A helical minibinder for an AbiEi family antitoxin

A glutamate on a target helix, held by two binder arginines and a phenylalanine, distinguishes this binding site on a type IV toxin-antitoxin system AbiEi family antitoxin from Microbacteriaceae.

Target sequence, possibly a single domain: MTAVLSPSRLASLLDDDDLPMAELCAARLDGELFGIGEGFAPVDQAETALLRALSVARLAGGRLIAERATAAWILGASATVPERHQFCAPLSARSRPAYPARVAVREVVIGPADCTELGGVRVTTELRTILDLVRFSEPFDERAAAMVSALADIGGLDRAHIRQVALARRNLPNKRLALRRLAFALGT

Starting minibinder, 65 residues: MSYSKEEREEIKEWDRKTIKVLRKLLKRFKRRLEAAREFTGDPEEIAMLEERIAQAKGLIVRNRS

A model of the two together, with the target as the first chain:
């Protein structure tokens, strides 16, 4: 197989399939590697959205879509990786995760306009991630509000536009709650 | 599944940095193996270090693409 024809696993992100965890941890303590997601990267590699997306590629399994807190972390709206990653799958493409203890998977109505792709990993757009956070976070605390605000900035999203999109959704469960949470998070 | 041009460039730089770390680890494993052979002679330690060397070499080859 020629180069770049196997993009589902980043060859440069080291994990315990590559070297024993003890050796990876020793290299981290020596200042050669840092931990990111499920693996390790060279300390002189910038932590970009691409790197964060690729760090969860094995968990996504080519089918799952990073959402809510996981999407916010990938996109740079949260400095803290989720303790358990949050993914979704379209209702038409139900999927059992390969690592059920490490990921939470929801089955949702979702289409291509709701997703972006980073290194072959699908991630909900900033706008969709905001809408999911305000609808489904439990609890919706200061941290969730900060992620919503940061996603709006990262995505270059006009705050009135976000509200308009939320208002335009008919028969959306949690719409009133989502609008209240948007007002709280975005300071309007 | 495909990468954009910008993503391919970033991954190439990442691969080069990873190879640099792997070469440092490989060098350290070789020094540990030499010391184990000379001073301790512990067959389990020697076998472990030989495995680490093979693993690091394999990873370097994988990341050169």
């Amino acid at each position: 197989m020629t180069a770049v024809l196997s993009p589902s696993r980043l060859a440069s992100l080291l994990d315990d399939d590559d070297l024993p965890m003890a050796e990876l941890c020793a290299a981290r303590l020596d200042g050669e590697l840092f931990g990111i997601g499920e693996g390790f990267a060279p300390v002189d590699q910038a932590e970009t959205a691409l790197l964060r997306a690729l760090s969860v590629a094995r968990l996504a399994g080519g089918r799952l879509i990073a959402e809510r807190a996981t999407a916010a972390w990938i996109l740079g709206a949260s400095a803290t990786v989720p303790e358990r990653h949050q993914f979704c799958a379209p209702l038409s493409a139900r999927s059992r995760p390969a690592y059920p203890a490490r990921v939470a998977v929801r089955e949702v109505v979702i289409g291509p306009a709701d997703c972006t792709e980073l290194g072959g990993v699908r991630v909900t757009t900033e706008l969709r991630t905001i809408l999911d956070l305000v609808r489904f976070s439990e609890p919706f605390d200061e941290r969730a509000a900060a992620m919503v605000s940061a996603l709006a900035d990262i995505g270059g999203l006009d705050r009135a536009h976000i509200r308009q999109v939320a208002l335009a959704r008919r028969n959306l469960p949690n719409k009133r709650l989502a609008l209240r949470r948007l007002a709280f998070a975005l300071g309007t | 599944m495909s990468y954009s041009k910008e993503e391919r460039e970033e991954i190439k730089e990442w691969d080069r940095k990873t190879i640099k770390v792997l070469r440092k680890l490989l060098k350290r494993f070789k020094r540990r193996l030499e010391a184990a052979r000379e001073f301790t002679g512990d067959p389990e330690e020697i076998a472990m270090l030989e495995e680490r060397i093979a693993q690091a070499k394999g990873l370097i080859v994988r990341n050169r693409s």

That glutamate is target Glu23, and the surrounding surface mixes leucines with further acidic residues. The binder lays its long first helix across the site, from target Leu50 past Leu14 and Pro42 to Glu23, while its second helix returns along target Pro20, Leu19 and Asp18. Every structure and effect described here comes from computational prediction of the interface, not from measurement. Each trial makes replacements in the incumbent, the best binder so far, and is compared with it.

Trial 1. Arg52Lys + Leu59Phe makes the modelled interaction much weaker. In the incumbent's second helix, Arg52 lies against target Pro20 and forms a salt bridge with target Glu23, while Leu59 rests on target Asp18 and Leu19. The variant cannot be placed reliably on the target. Lysine's shorter reach or phenylalanine's bulk could be responsible, but the two are not separated.

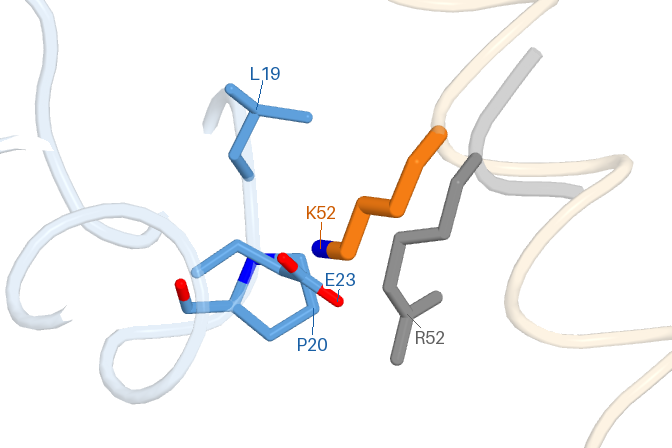
Arg52Lys is overlaid on the incumbent's pose near target Leu19, Pro20 and Glu23, with the old side chain gray, the new one orange and target residues blue. In every panel, a dashed line is a polar contact in that particular model; the discussion ignores those that don't recur across predictions.

Trial 2. Glu44Lys + Arg52Tyr leaves predicted binding about the same, and the starting design stays. Binder position 44 has no lasting contact in either form. Tyrosine at 52 gives up the salt bridge but still covers target Pro20 and Glu23, which suggests that packing there matters more than positive charge.

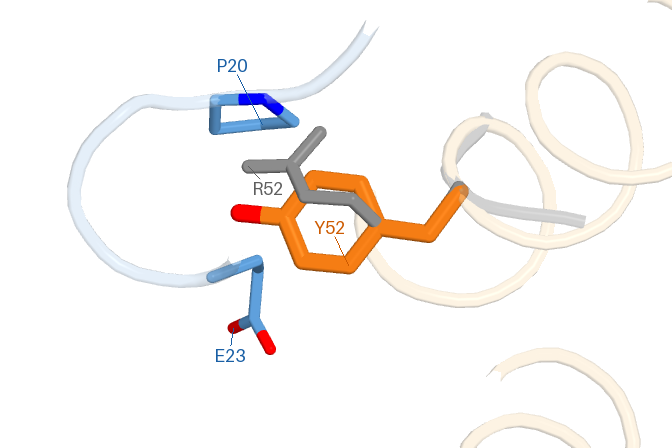
Arg52Tyr is shown beside target Pro20 and Glu23.

Trial 3. With Arg8Ile + Thr18Tyr, computed binding goes down sharply. Binder Arg8 has no steady partner on the target, whereas Thr18, in the first helix, touches target Leu14. No dependable pose emerges for the variant. A tyrosine ring may be too large for the space that threonine occupies, although an effect of position 8 cannot be excluded.

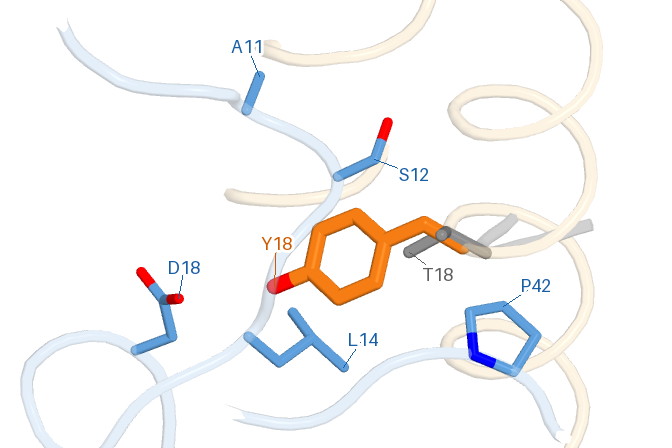
Thr18Tyr is overlaid on the incumbent's pose among target Ala11, Ser12, Leu14, Asp18 and Pro42.

Trial 4. Glu10Leu + Leu22Ser is disfavored by the calculation. The incumbent's Glu10 hydrogen-bonds to target Thr48 and leans on target Leu50, and its Leu22 meets target Leu14. The variant sits differently, with neither new residue holding a contact. Leucine's side chain cannot form the hydrogen bond and serine offers little nonpolar surface, so either loss could contribute.

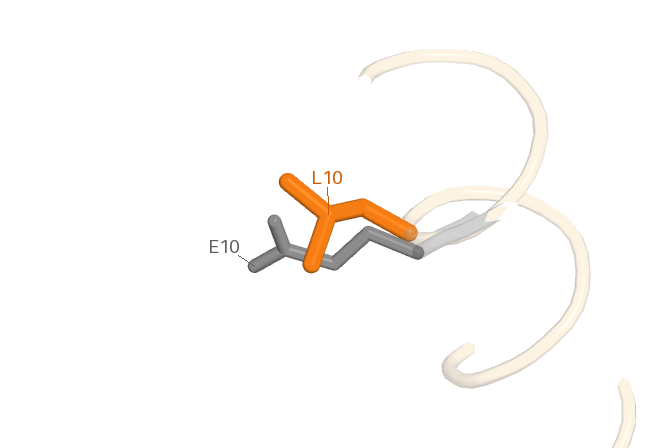
Glu10Leu is shown with the old binder overlaid on the new pose and no target residue close enough to draw.

Trial 5. For Leu59Tyr + Arg62Met, predicted binding is far weaker. Binder Arg62 pairs with target Asp18, though it also lies near the like charge of target Arg9. Methionine removes both attraction and repulsion, and the variant's placement is uncertain. An aromatic ring at binder position 59 again accompanies a large loss, hinting that leucine better fits target Asp18 and Leu19.

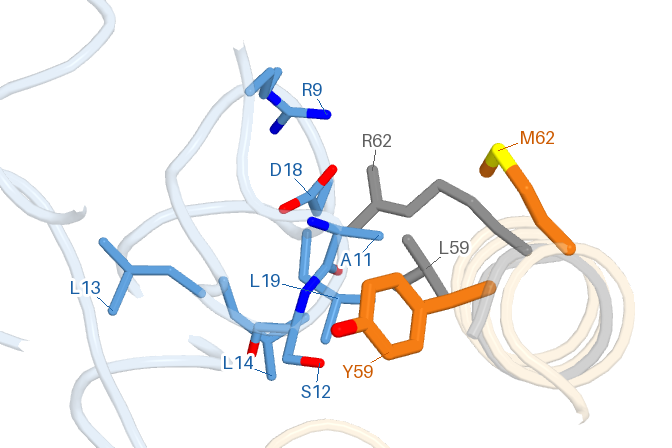
Leu59Tyr + Arg62Met is overlaid on the incumbent's pose near target Arg9, Ser12, Asp18 and Leu19.

Trial 6. Trp14Ile + Phe39Lys is expected to enhance affinity, and both replacements pass into the new incumbent. Binder Trp14 spreads over target Ser12, Leu13, Ala41, Pro42, Gln45, Leu51 and Leu54; isoleucine keeps only Ser12 and Gln45. However, binder Lys17 gains a hydrogen bond to target Gln45, and binder Val21 reaches target Glu32. The smaller side chain may let the helix settle more comfortably. Position 39 has no steady contact before or after.

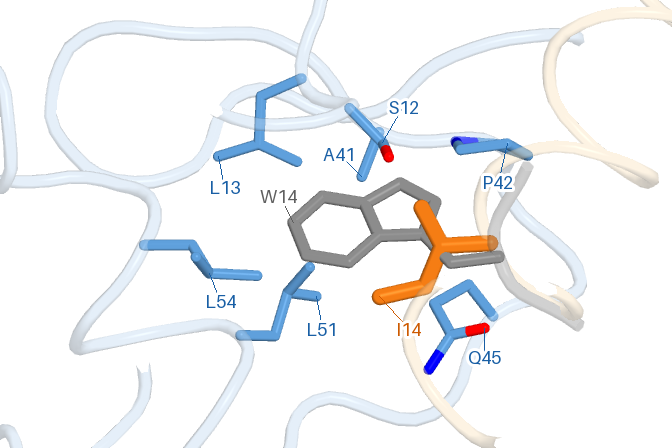
Trp14Ile is shown among target Ser12, Leu13, Pro42, Gln45, Leu51 and Leu54.

Trial 7. Lys12Arg + Lys39Phe brings no appreciable change in computed binding and is not kept. Neither binder position engages the target in either form. Since phenylalanine returns to position 39 without evident cost, the preceding gain probably comes from Trp14Ile.

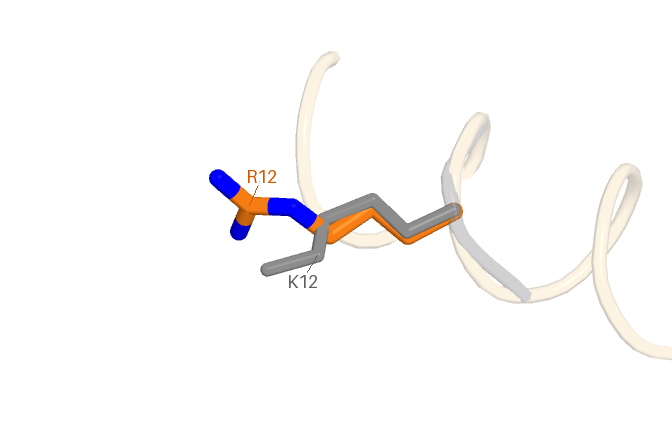
Lys12Arg is shown with no target residue close enough to draw.

Trial 8. After Tyr3Lys + Leu22Trp, the modelled interaction gets much weaker. The binder adopts another pose, in which its N-terminal loop loses the contact between Tyr3 and target Gly119. Binder Trp22 lies on target Pro42 and hydrogen-bonds to target Asp44, away from leucine's former partner, target Leu14. These new contacts seem to reflect a displaced helix, perhaps because the indole does not fit the original space.

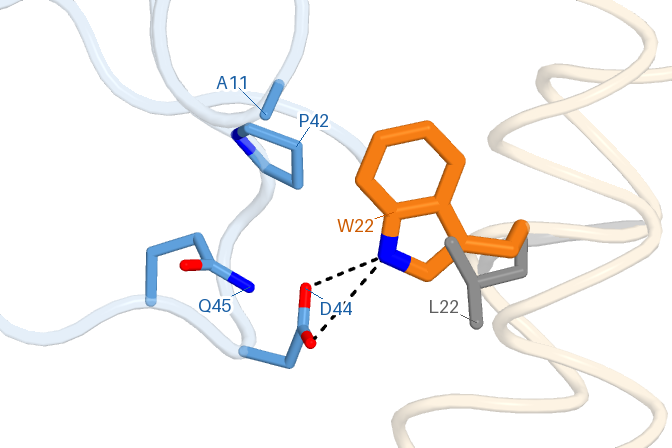
Leu22Trp is shown near target Ala11, Pro42, Asp44 and Gln45, with the old binder overlaid on the new pose.

Trial 9. Glu7Trp + Ile11Met is roughly neutral in the calculation, so the incumbent stands. Binder Trp7 lies against target Leu50 and Gly119 but lacks glutamate's hydrogen bond to that glycine's backbone. Binder Met11 reaches target Leu50, Leu54 and Gly119, where isoleucine only grazes the surface. Binder Tyr3 also loses its contact, so added packing and lost interactions may cancel.

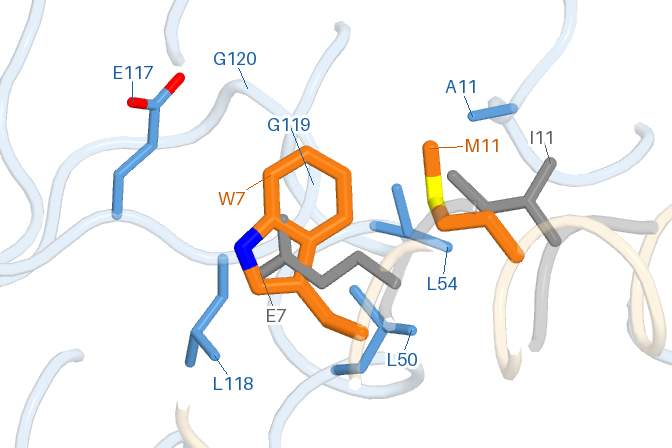
Glu7Trp + Ile11Met is shown beside target Leu50, Leu54 and the Glu117 to Gly120 segment.

Trial 10. Ile11Val + Arg28Glu is expected to reduce affinity greatly. The incumbent's Arg28 forms salt bridges with target Asp30 and Glu32. In the variant's altered pose, Glu28 lies on target Leu19 and Pro20, close to the like charge of target Glu23, and Val11 has no lasting contact. Repulsion from the acidic patch is the likelier cause, since binder Ile11 has little contact to lose.

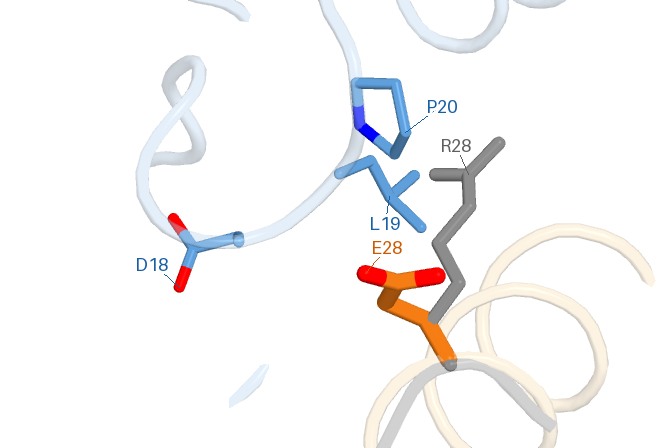
Arg28Glu is shown near target Asp18, Leu19 and Pro20, with the old binder overlaid on the new pose.

Trial 11. With Tyr3Leu + Arg32Tyr, predicted binding is essentially unchanged, and neither replacement is adopted. Binder Leu3 takes over the contact with target Gly119. Binder position 32 loses its salt bridge to target Glu23, and binder Arg28 its bridge to target Glu32. These pairs appear dispensable here, possibly because binder Arg52 still serves target Glu23.

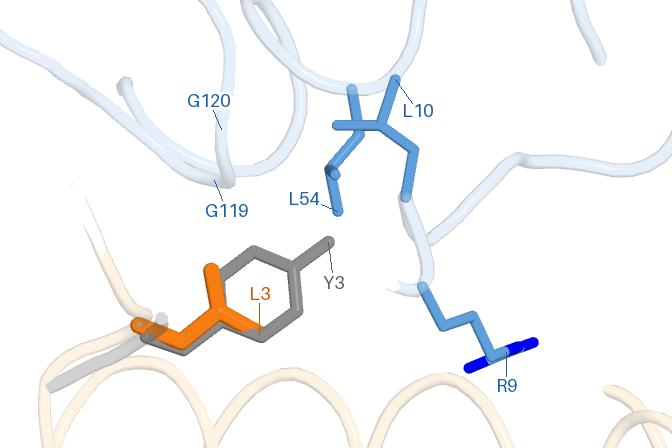
Tyr3Leu is shown near target Arg9, Leu10, Leu54, Gly119 and Gly120.

Trial 12. Asp15Phe + Arg62Glu is strongly disfavored by the calculation. In this incumbent, Asp15 only brushes target Ser12 and Arg62 has no steady partner, while the variant finds no reliable pose. The contacts do not explain so large a loss, although a new glutamate near target Asp18 might be repelled.

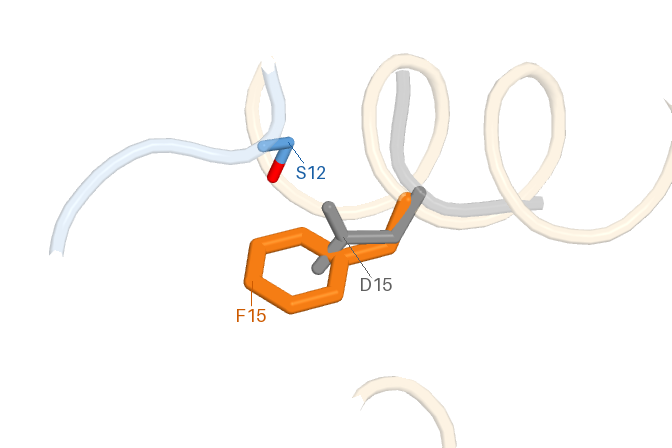
Asp15Phe is overlaid on the incumbent's pose beside target Ser12.

Trial 13. Leu22Arg + Arg52His sends computed binding far down. The binder shifts, so that position 22 leaves target Leu14 for target Pro42 and a salt bridge with Asp44. Binder His52 hydrogen-bonds to target Asp18 instead of covering target Pro20 and Glu23. A charged group is a poor partner for leucine, and the new polar contacts apparently fail to repay the lost packing.

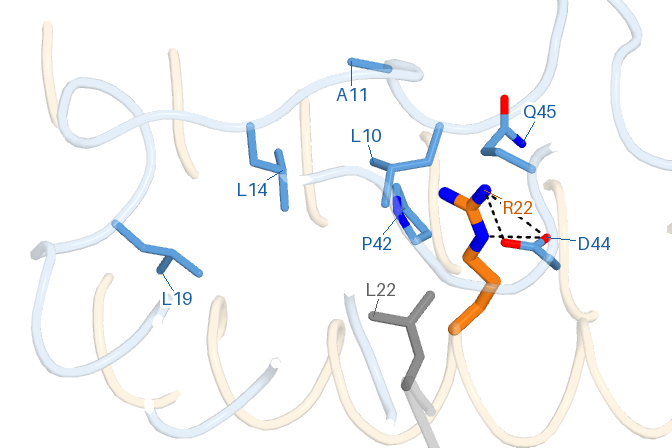
Leu22Arg is shown with target Leu14, Pro42, Asp44 and Gln45.

Trial 14. With Ser2Pro + Thr18Ile, the modelled interaction gets stronger, and this variant becomes the incumbent. Binder Ile18 keeps the contact with target Leu14 and adds target Pro42, plausibly because a compact, wholly nonpolar side chain suits both. Binder Tyr3 gains a hydrogen bond to the backbone of target Ala11, which binder Ile11 now touches, although binder Arg62 again nears the positive target Arg9. Position 2 stays off the target, but proline might help by stiffening the loop.

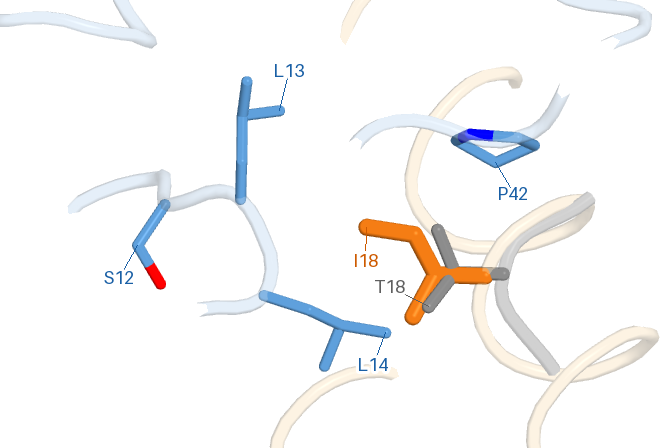
Thr18Ile is shown among target Ser12, Leu13, Leu14 and Pro42.

Trial 15. Lys12Gln + Ile14Thr weakens predicted binding. Binder Ile14 now rests on target Gln45 and Leu51; threonine hydrogen-bonds to the former but releases the latter. Binder Tyr3, Asp15 and Val21 also lose their respective links to target Ala11, Arg9 and Glu32. With position 12 still out of contact, the result suggests that position 14 benefits from a moderately sized nonpolar group.

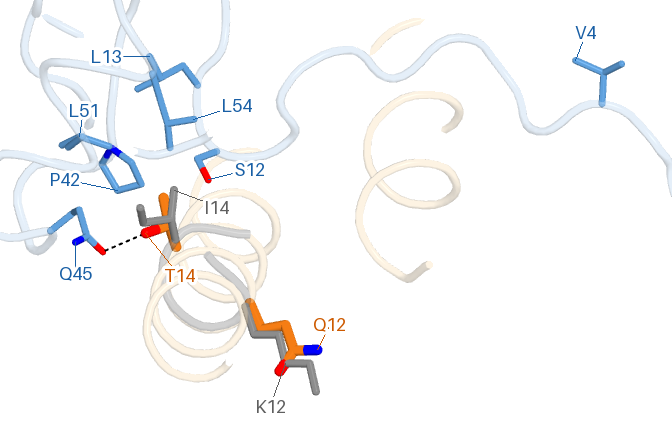
Lys12Gln + Ile14Thr is shown with target Ser12, Leu13, Pro42, Gln45 and Leu51.

Trial 16. For Leu22Phe + Arg28Trp, computed binding goes down. The pose changes: binder position 22 moves from target Leu14 to Ala11, and position 28 trades its salt bridge with target Asp30 for contact with target Leu19 and Pro20. Extra bulk at 22, lost charge at 28, or both may dislodge the first helix.

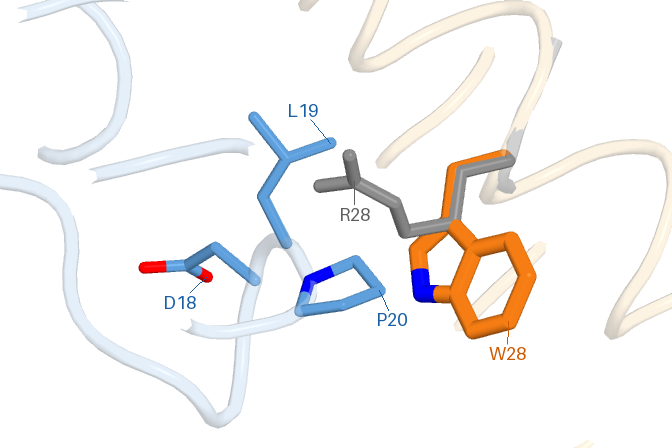
Arg28Trp is shown near target Asp18, Leu19 and Pro20, with the old binder overlaid on the new pose.

Trial 17. Arg28Lys + Ser65Gln leaves expected affinity about level, and the incumbent is retained. Binder Lys28 preserves the salt bridge with target Asp30, suggesting that either positive side chain serves. At the binder's C-terminus, glutamine merely skims target Arg9, as serine does.

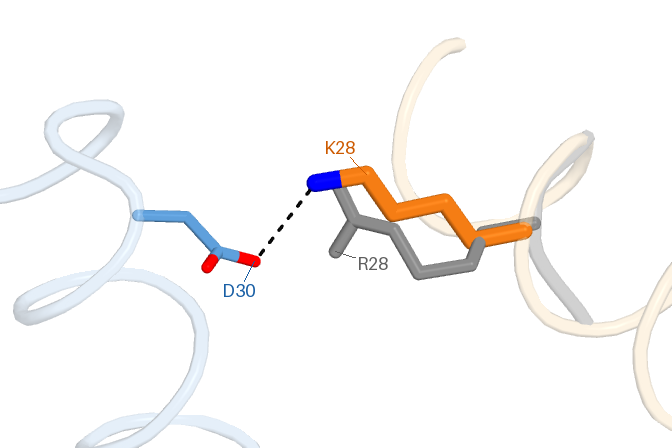
Arg28Lys is shown beside target Asp30.

Trial 18. Arg32Asn + Asn63Glu is expected to reduce affinity. Binder position 32 loses its salt bridge with target Glu23, and position 63 its faint contact with target Arg9 and Ser12. Polar links also vanish between binder Tyr3 and target Ala11, and from binder Asp15 and Arg62 to target Arg9. Because trial 11 tolerates losing the same bridge at 32, disturbance along this target loop is the more plausible cause.

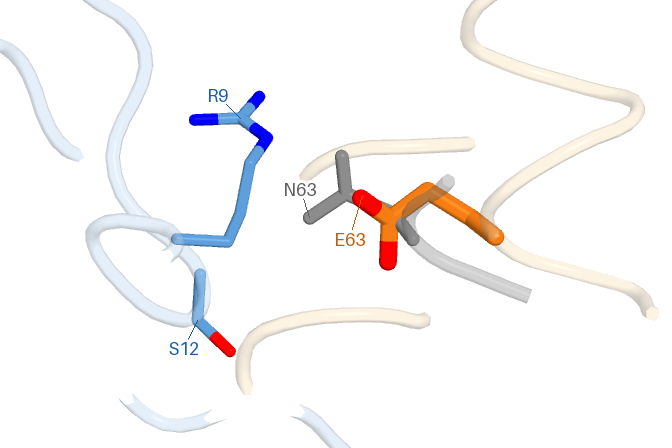
Asn63Glu is shown near target Arg9 and Ser12.

The best design overall is that of trial 14, carrying Ser2Pro + Trp14Ile + Thr18Ile + Phe39Lys. Its predicted binding is much stronger than that of the starting design, and its interface is modelled with confidence.

Final sequence: MPYSKEEREEIKEIDRKIIKVLRKLLKRFKRRLEAAREKTGDPEEIAMLEERIAQAKGLIVRNRS

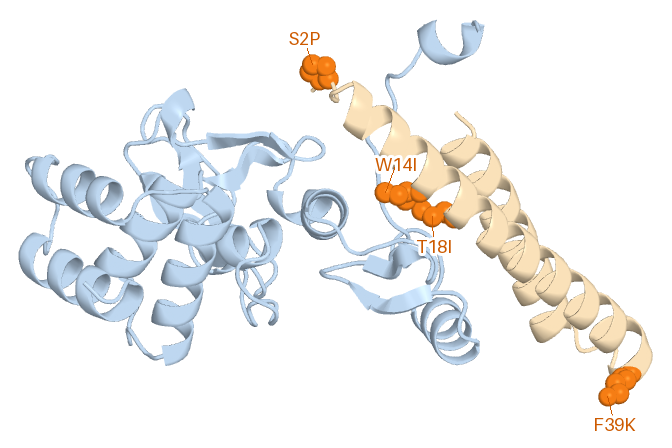
The whole final complex is shown with the target pale blue, the binder pale orange and the side chains that differ from the start as orange spheres.

The predictions favor a binder with medium-sized aliphatic side chains along the middle of its first helix: Ile14 against target Gln45 and Leu51, Ile18 against target Leu14 and Pro42, and Leu22 against target Leu14. Positive residues flank this strip, with binder Lys20, Lys24 and either arginine or lysine at 28 pairing with target Asp44, Glu32 and Asp30, respectively. Binder Glu10 and Lys17 add hydrogen bonds. On the second helix, arginine or tyrosine at 52 covers target Pro20 and Glu23, Leu59 rests on target Leu19, and Arg62 pairs with target Asp18.

Because the replacements come in pairs, the warnings are inferences. The calculation disfavors variants with aromatic bulk at binder positions 18, 22 or 59, polar residues at 14 or 22, lysine or histidine at 52, and glutamate at 28, 62 or 63. What it favors against this target is a compact nonpolar fit around target Leu14 and Pro42, bordered by positive charges that meet the acidic rim.